Mutating a nanobody against an NlpC/P60 domain-containing protein

The nanobody covered a mixed surface on this NlpC/P60 domain-containing protein: a loop rich in aromatic residues, the strands on either side of it, a short stretch of helix and a nearby pair of histidines. Every structure and effect described here came from computational prediction, and binding was never measured.

Target sequence: MWSDVCAKYIGRRYDAQSFNCRHLAAAAFTDLTGYDANSIFGTGDNEGKFKRLKRGDFKRLQTPPYGLCVLILRDHHGQTHVALKQGLEVLHNFGSFHFGQVCLSRWETVRDEYKDFQYWVLK

Starting nanobody sequence: QVQLQESGGGLVQPGGSLRLSCAASGSTYSIDITGWYRQDPGKGRELVALINKDGETDYAGSVKGRFTISRDNAKNTVYLEMSSLKPEDTAVYYCNALALDSGGYASMFWGQGTQVTVSS

Modelled complex:
Amino acid sequence: MWSDVCAKYIGRRYDAQSFNCRHLAAAAFTDLTGYDANSIFGTGDNEGKFKRLKRGDFKRLQTPPYGLCVLILRDHHGQTHVALKQGLEVLHNFGSFHFGQVCLSRWETVRDEYKDFQYWVLK
Amino acid sequence: QVQLQESGGGLVQPGGSLRLSCAASGSTYSIDITGWYRQDPGKGRELVALINKDGETDYAGSVKGRFTISRDNAKNTVYLEMSSLKPEDTAVYYCNALALDSGGYASMFWGQGTQVTVSS
């Protein structure tokens, strides 16, 4: 259940090596769906992450779905950020800075602050 | 919401010093992280310094040892003390904050920016 998974992770400290935005997204997606997302985007670089998503397990949507999706976006540093979106909530490890933590944000806030969105769902 | 107002920018000679201020106001529940970024025209914003609610700080390598971030909780203000300024420090400096609303949702807020120009 989305709320229980969010409560499990909220407040965990960001670490670029061991618990970054991709690690959170993979762990929470696995908890929510049972799909082992760690093999897809929980490790490796951003380039490898795109290849795995395109392999055929996920499809890209043109608009944000109402249900769970993997949200890929560009932050204000030009770096790729990975999050989960469910309805109007975004769960992410907000850590494109030297510090950070897992937090919830409102979708409209994220939509207005970031750019270059991609929405991916399991087939 | 949180409103951030930068001040303290200006023109200074190489080797000089400036103190930037970022005053936060608004009806938010709490401010967790405050930082300074800078931007050259046509480029993305570069991290300069961060301070979190626990007082931990971090700096970009290019400014470490020359810049100091600090906070005055009574004034709800964060400072960037810049010394030994170089022409490459010329940029618009923005402060930002991560704040939680009453529902516990995080948002990032940015100030309007203050120009720092280092030239002879």

Residues are numbered sequentially along each chain, without an antibody numbering scheme. In the starting model, the binder's CDR2 lay against target H98 and F99, while its CDR3 ran along the target strand from C103 to R106. Framework residues reached target H76, H77 and E113. Each round mutated the best design so far, called the working design, and was compared with it.

Round 1 combined Y59Q in CDR2 with D101Q in CDR3, for a large predicted loss. Binder Y59 had made no steady contact, whereas binder D101 had formed a salt bridge with target R106. Glutamine lacks the charge for that pairing, a plausible cause, but the variant could not be placed reliably and neither mutation was tested alone.

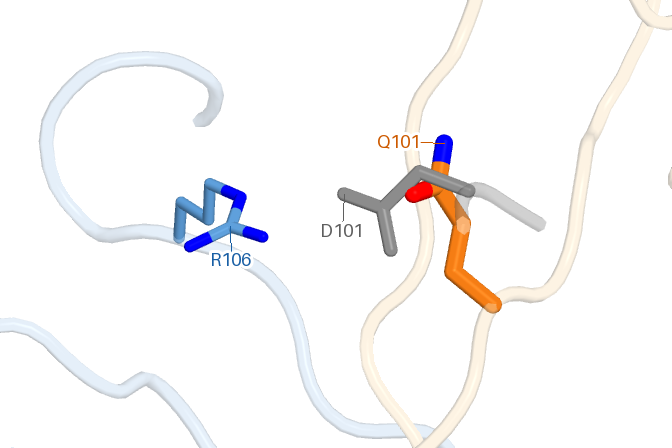
D101Q near target R106, with the variant overlaid on the earlier pose and the old side chain in gray, the new one in orange and target residues in blue. These views use one predicted model apiece and draw its polar contacts as dashes; some don't hold up in repeat predictions, and the text doesn't count them.

Round 2 tried E56G in CDR2, and the predicted effect was negative. The glutamate had paired with target R13 and rested against target F99. Glycine lost the salt bridge and only grazed the ring, and a backbone hydrogen bond between binder R45 and target H76 also disappeared. The glutamate apparently contributed both charge and contact surface.

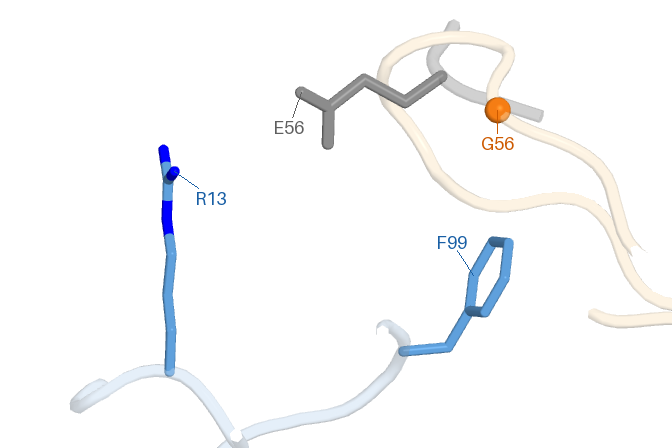
E56G with target R13 and F99.

In round 3, D58S and Y105L together were predicted to be severely damaging. Binder D58 had hydrogen-bonded to target H98 and touched F99. Binder Y105 had lain along target L104, S105 and R106 and hydrogen-bonded to E89, which leucine's side chain cannot do. No dependable pose emerged, and either mutation could have been responsible.

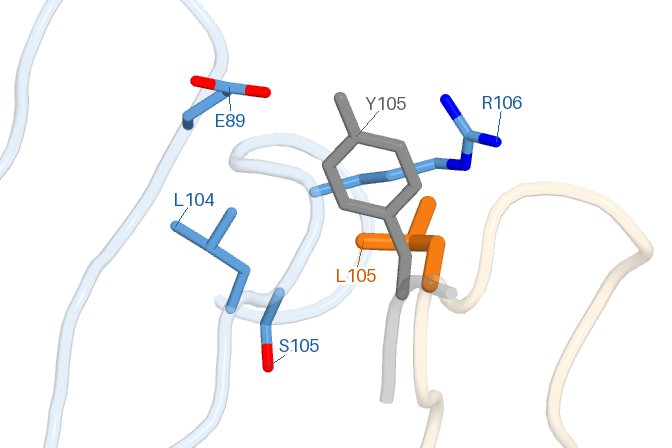
Y105L overlaid on the earlier pose, with target E89, L104, S105 and R106.

Round 4 paired I33Y in CDR1 with M108W in CDR3 and gave a predicted gain. At binder position 33, a glancing contact with target G100 became proper packing. At 108, methionine had reached only target F94, while tryptophan also met H92, T109, V110, E113 and Y114. Its broad ring system probably filled the space between strand and helix, although the credit belongs to the pair. This variant became the working design.

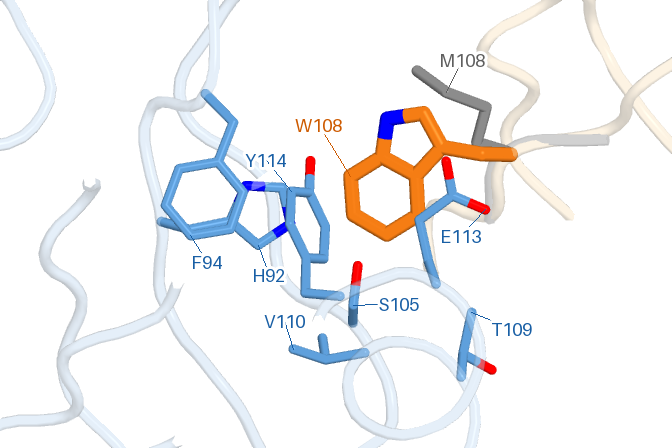
M108W among target H92, F94, T109, V110, E113 and Y114.

Round 5 introduced Y33F, D54N and W108Y, with a negative predicted effect. Binder F33 kept target G100 and added F99, binder D32 came against target Q101, and position 54 had no steady contact before or after. The clearest change was at 108, where tyrosine retained only target F94. This suggested that a single ring was too small to reach the helix.

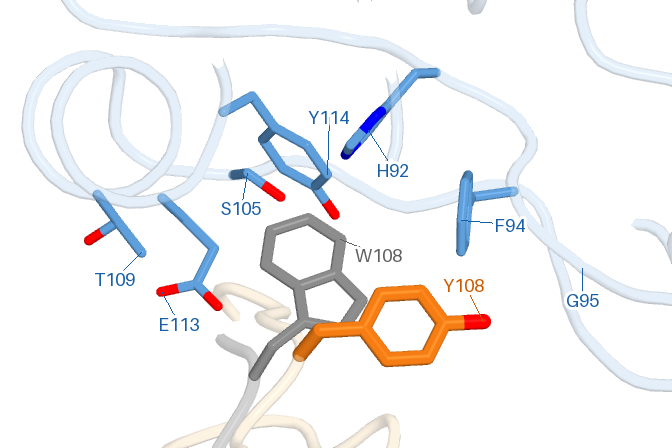
W108Y with target H92, F94, T109, E113 and Y114.

The round 6 mutations, N52S, G103S and S107N, were jointly predicted to be advantageous. Binder S52 kept the asparagine's contact with target F99, binder S103 added a hydrogen bond to target R106, and binder N107 sat more fully against target T109. Elsewhere, binder Y33 gained a hydrogen bond to target S96 and binder D32 met target Q101, while binder W110 lost its packing against target H76. Small polar additions may have suited these polar partners. All three mutations were carried forward.

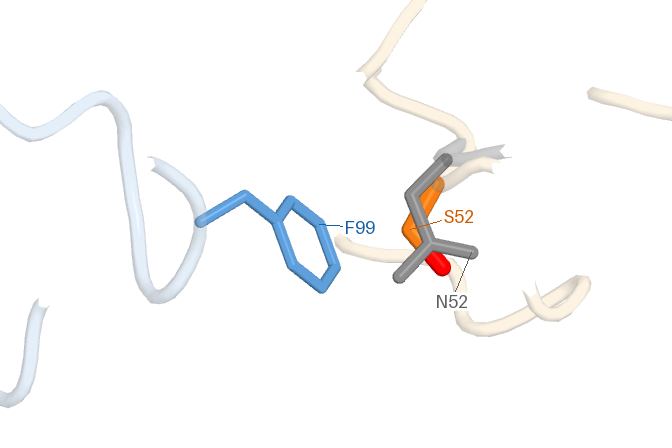
N52S beside target F99.

Round 7 made L50F, Y59H and W108F, and the predicted loss was large. Binder L50 had nestled against target S96, F97 and F99, binder Y59 had only brushed F97, and binder W108 had spanned the strand and helix. Phenylalanine might have crowded the first site or underfilled the last, but the modelled complex was too uncertain to tell.

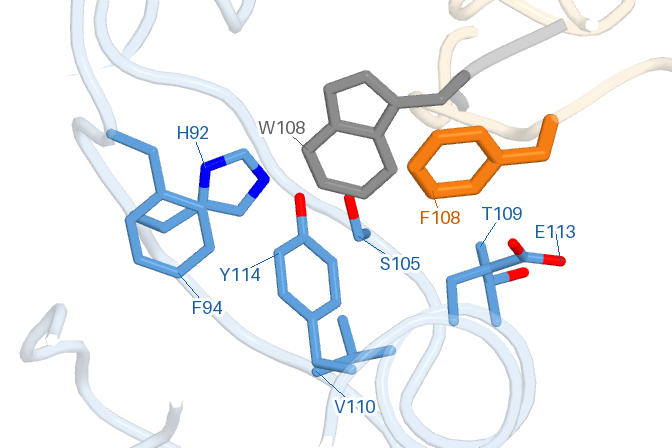
W108F with target H92, F94, T109, E113 and Y114.

In round 8, the predicted effect of D32E in CDR1 was positive. Aspartate had formed a salt bridge with target R13 and both packed against and hydrogen-bonded to target Q101; glutamate kept only the hydrogen bond. Around it, binder Y33 exchanged its bond to target S96 for one to the backbone of G100, binder L47 met target S96, and binder A60 met target F97. The contacts of binder S52 with target F99 and binder S103 with target R106 lapsed. The longer side chain may have let the binder settle differently against the loop, since its own contacts did not explain the gain. E32 joined the working design.

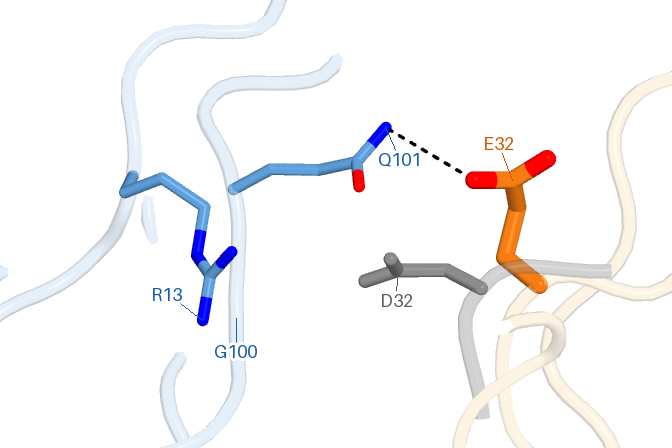
D32E with target R13, G100 and Q101.

Round 9 tested E56D with T57I, resulting in a predicted loss. Binder D56 still touched target F99 but no longer paired with R13, probably because aspartate is shorter. Position 57 remained marginal, and binder A60 left target F97. Binder D54 took up a salt bridge with target R13 and binder W108 gained target F94, apparently without making up the difference.

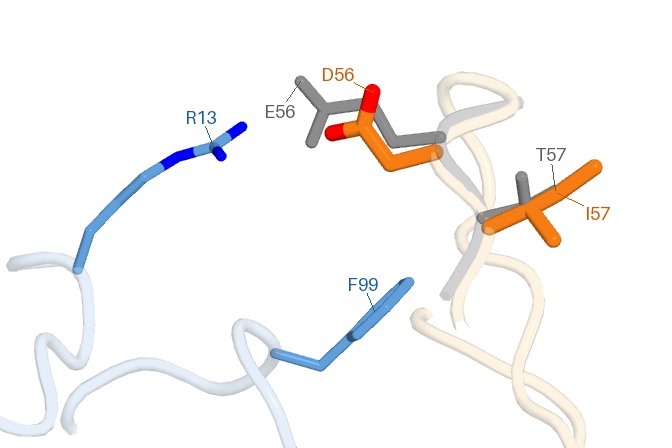
E56D and T57I with target R13 and F99.

For round 10, E32H, Y33M and N107K brought a large predicted loss. Each removed hydrogen bonding: binder E32 to target Q101, binder Y33 to Q101 and the G100 backbone, and binder N107 to target T109. Methionine still lay against target F99 and G100 and added F94, and lysine still touched T109, so packing alone seemed a poor substitute. Binder W108 also shifted toward target F94, away from S105 and V110.

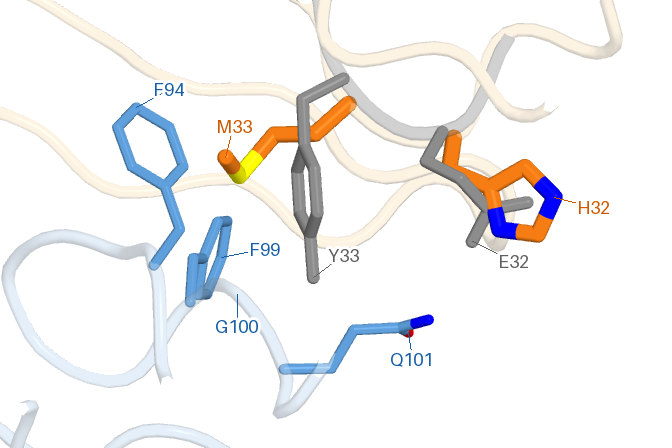
Y33M and E32H with target F94, F99, G100 and Q101.

Round 11 combined T57A, D101F and W108L, which was predicted to be highly damaging. Binder A57 lost only faint contacts, but binder F101 gave up the salt bridge to target R106 with nothing in return. Binder L108 merely skimmed target F94, E113 and Y114. The whole pose moved, and binder Y33, L47 and A60 lost interactions with the aromatic loop. Weakening two CDR3 anchors at once was a likely cause.

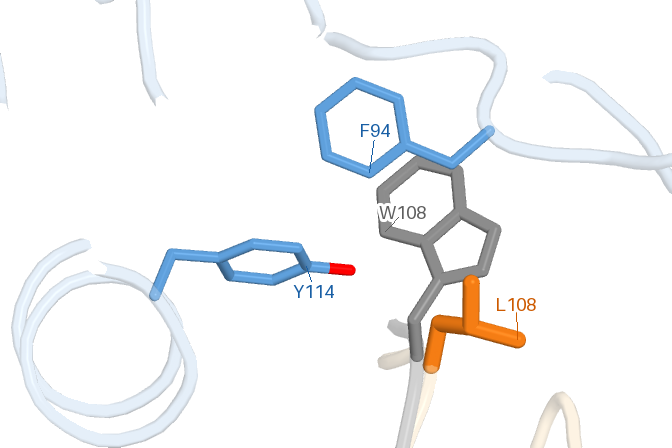
W108L with target F94 and Y114, the old binder overlaid on the new pose.

In round 12, Y33I, D58E and S103G had a negative predicted effect. Binder I33 kept target F99 but lost the tyrosine's contacts with G100 and Q101. Binder E58 still lay against target F97, H98 and F99, without the aspartate's hydrogen bond to H98, and binder G103 lost a faint contact with target R106. Binder L47, L50 and A60 also lost loop contacts. Again, the missing hydrogen bonds offered a plausible explanation.

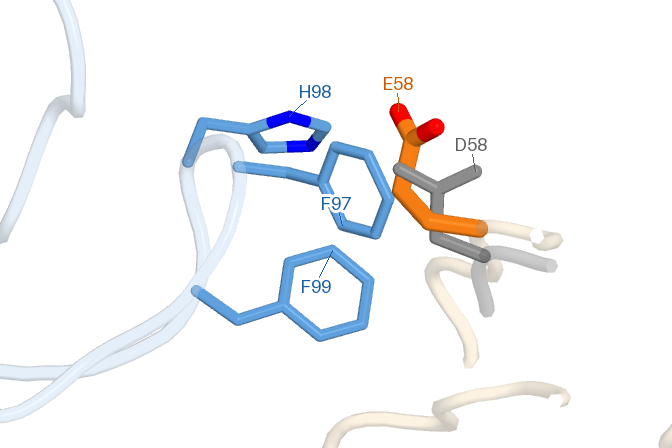
D58E with target F97, H98 and F99.

A large predicted loss followed E56Y and Y105W in round 13. Tyrosine at binder position 56 could not supply the charge that had paired with target R13. Tryptophan at 105 was bulkier than tyrosine and lacked its hydroxyl, the likely partner of target E89. These explanations remained tentative, because the variant had no trustworthy pose.

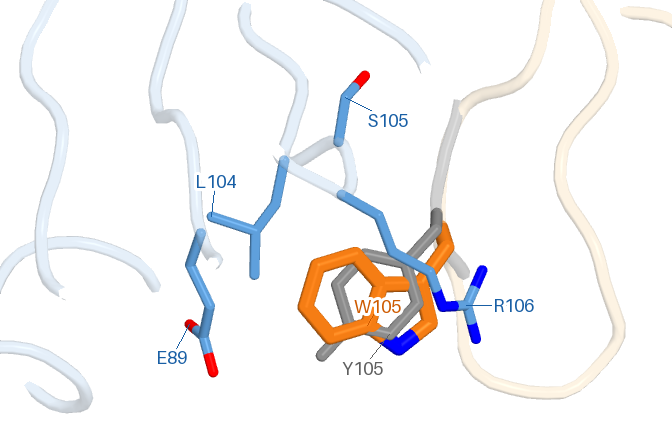
Y105W with target E89, L104, S105 and R106.

Round 14 changed only S30G in CDR1, and the predicted effect was strongly negative. Neither serine nor glycine made steady contact with the target, though binder A60 lost target F97 and binder W108 lost target V110. The contacts did not account for so large an effect. Glycine may have made CDR1 too flexible.

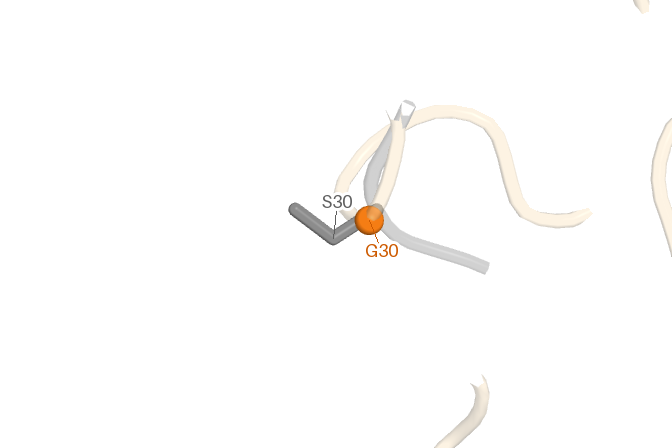
S30G, with no target residue close enough to be drawn.

Round 15 tried L50G in CDR2, predicted to be very damaging. Leucine had filled the space against target S96, F97 and F99, whereas glycine only just reached F97. As a lone mutation, it gave good reason to infer that the aromatic loop needed a hydrophobic side chain opposite it.

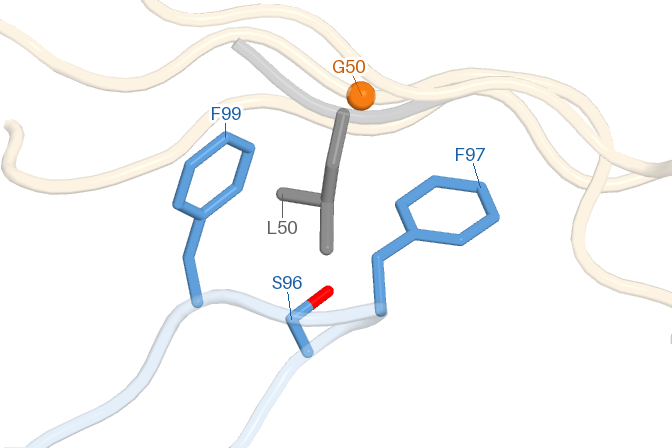
L50G with target S96, F97 and F99.

Round 16 paired E32W with E56D, for a large predicted loss. Binder W32 kept a hydrogen bond to target Q101 and packed against it, but neighbouring Y33 lost its hold on target G100, and binder L47 left target S96. As in round 9, binder D56 lost target R13 to binder D54. Binder S52 and S103 regained their earlier contacts, without rescuing the design. The bulky tryptophan may have displaced Y33, though its effect was not isolated.

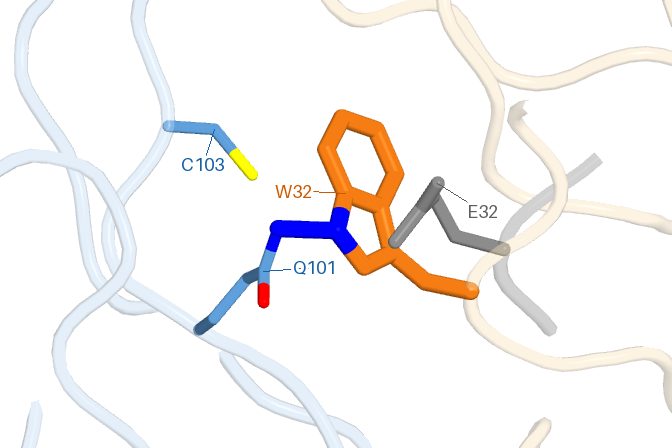
E32W with target Q101 and C103.

The best design overall was the one from round 8, carrying D32E, I33Y, N52S, G103S, S107N and M108W. It represented a large predicted gain over the start, and its interface was modelled with confidence.

Final nanobody sequence: QVQLQESGGGLVQPGGSLRLSCAASGSTYSIEYTGWYRQDPGKGRELVALISKDGETDYAGSVKGRFTISRDNAKNTVYLEMSSLKPEDTAVYYCNALALDSSGYANWFWGQGTQVTVSS

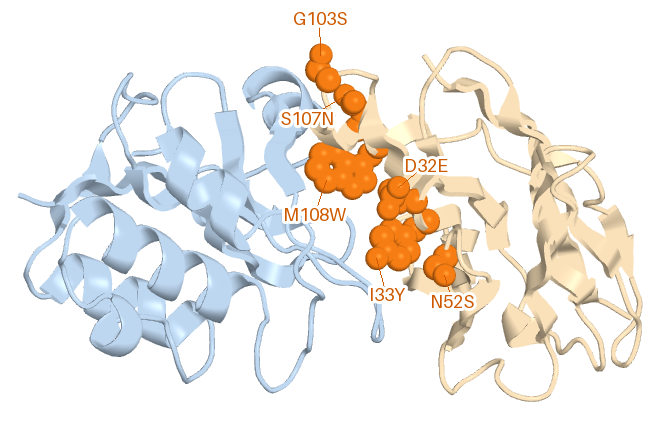
The whole final complex, with the target in pale blue, the binder in pale orange and side chains that differ from the start as orange spheres.

Against the target's loop from S96 to Q101, the predictions favored hydrophobic packing edged with hydrogen bonds. Binder L50 supplied the packing, supported by L47 and A60. Binder Y33 bonded to target G100 and Q101, E32 to Q101, and D58 to H98. Binder E56 offered a negative charge with enough reach for target R13 while resting on F99. Single mutations supported the choices at binder positions 32, 50 and 56, and also the serine at 30.

Along the target's strand and helix, the predictions favored tryptophan at binder position 108, tyrosine at 105 beside target E89, aspartate at 101 opposite target R106, and asparagine at 107 against target T109, although this evidence came from combined mutations. The backbone bonds of binder A106 and the framework contacts of Y37, R45 and W110 completed the interface, but those residues were never varied. The changes to avoid, on these predictions, were glycine at binder positions 30, 50 or 56, smaller side chains at 108, loss of the acid at 101, a shorter acid at 56, and replacements that kept packing while giving up hydrogen bonds.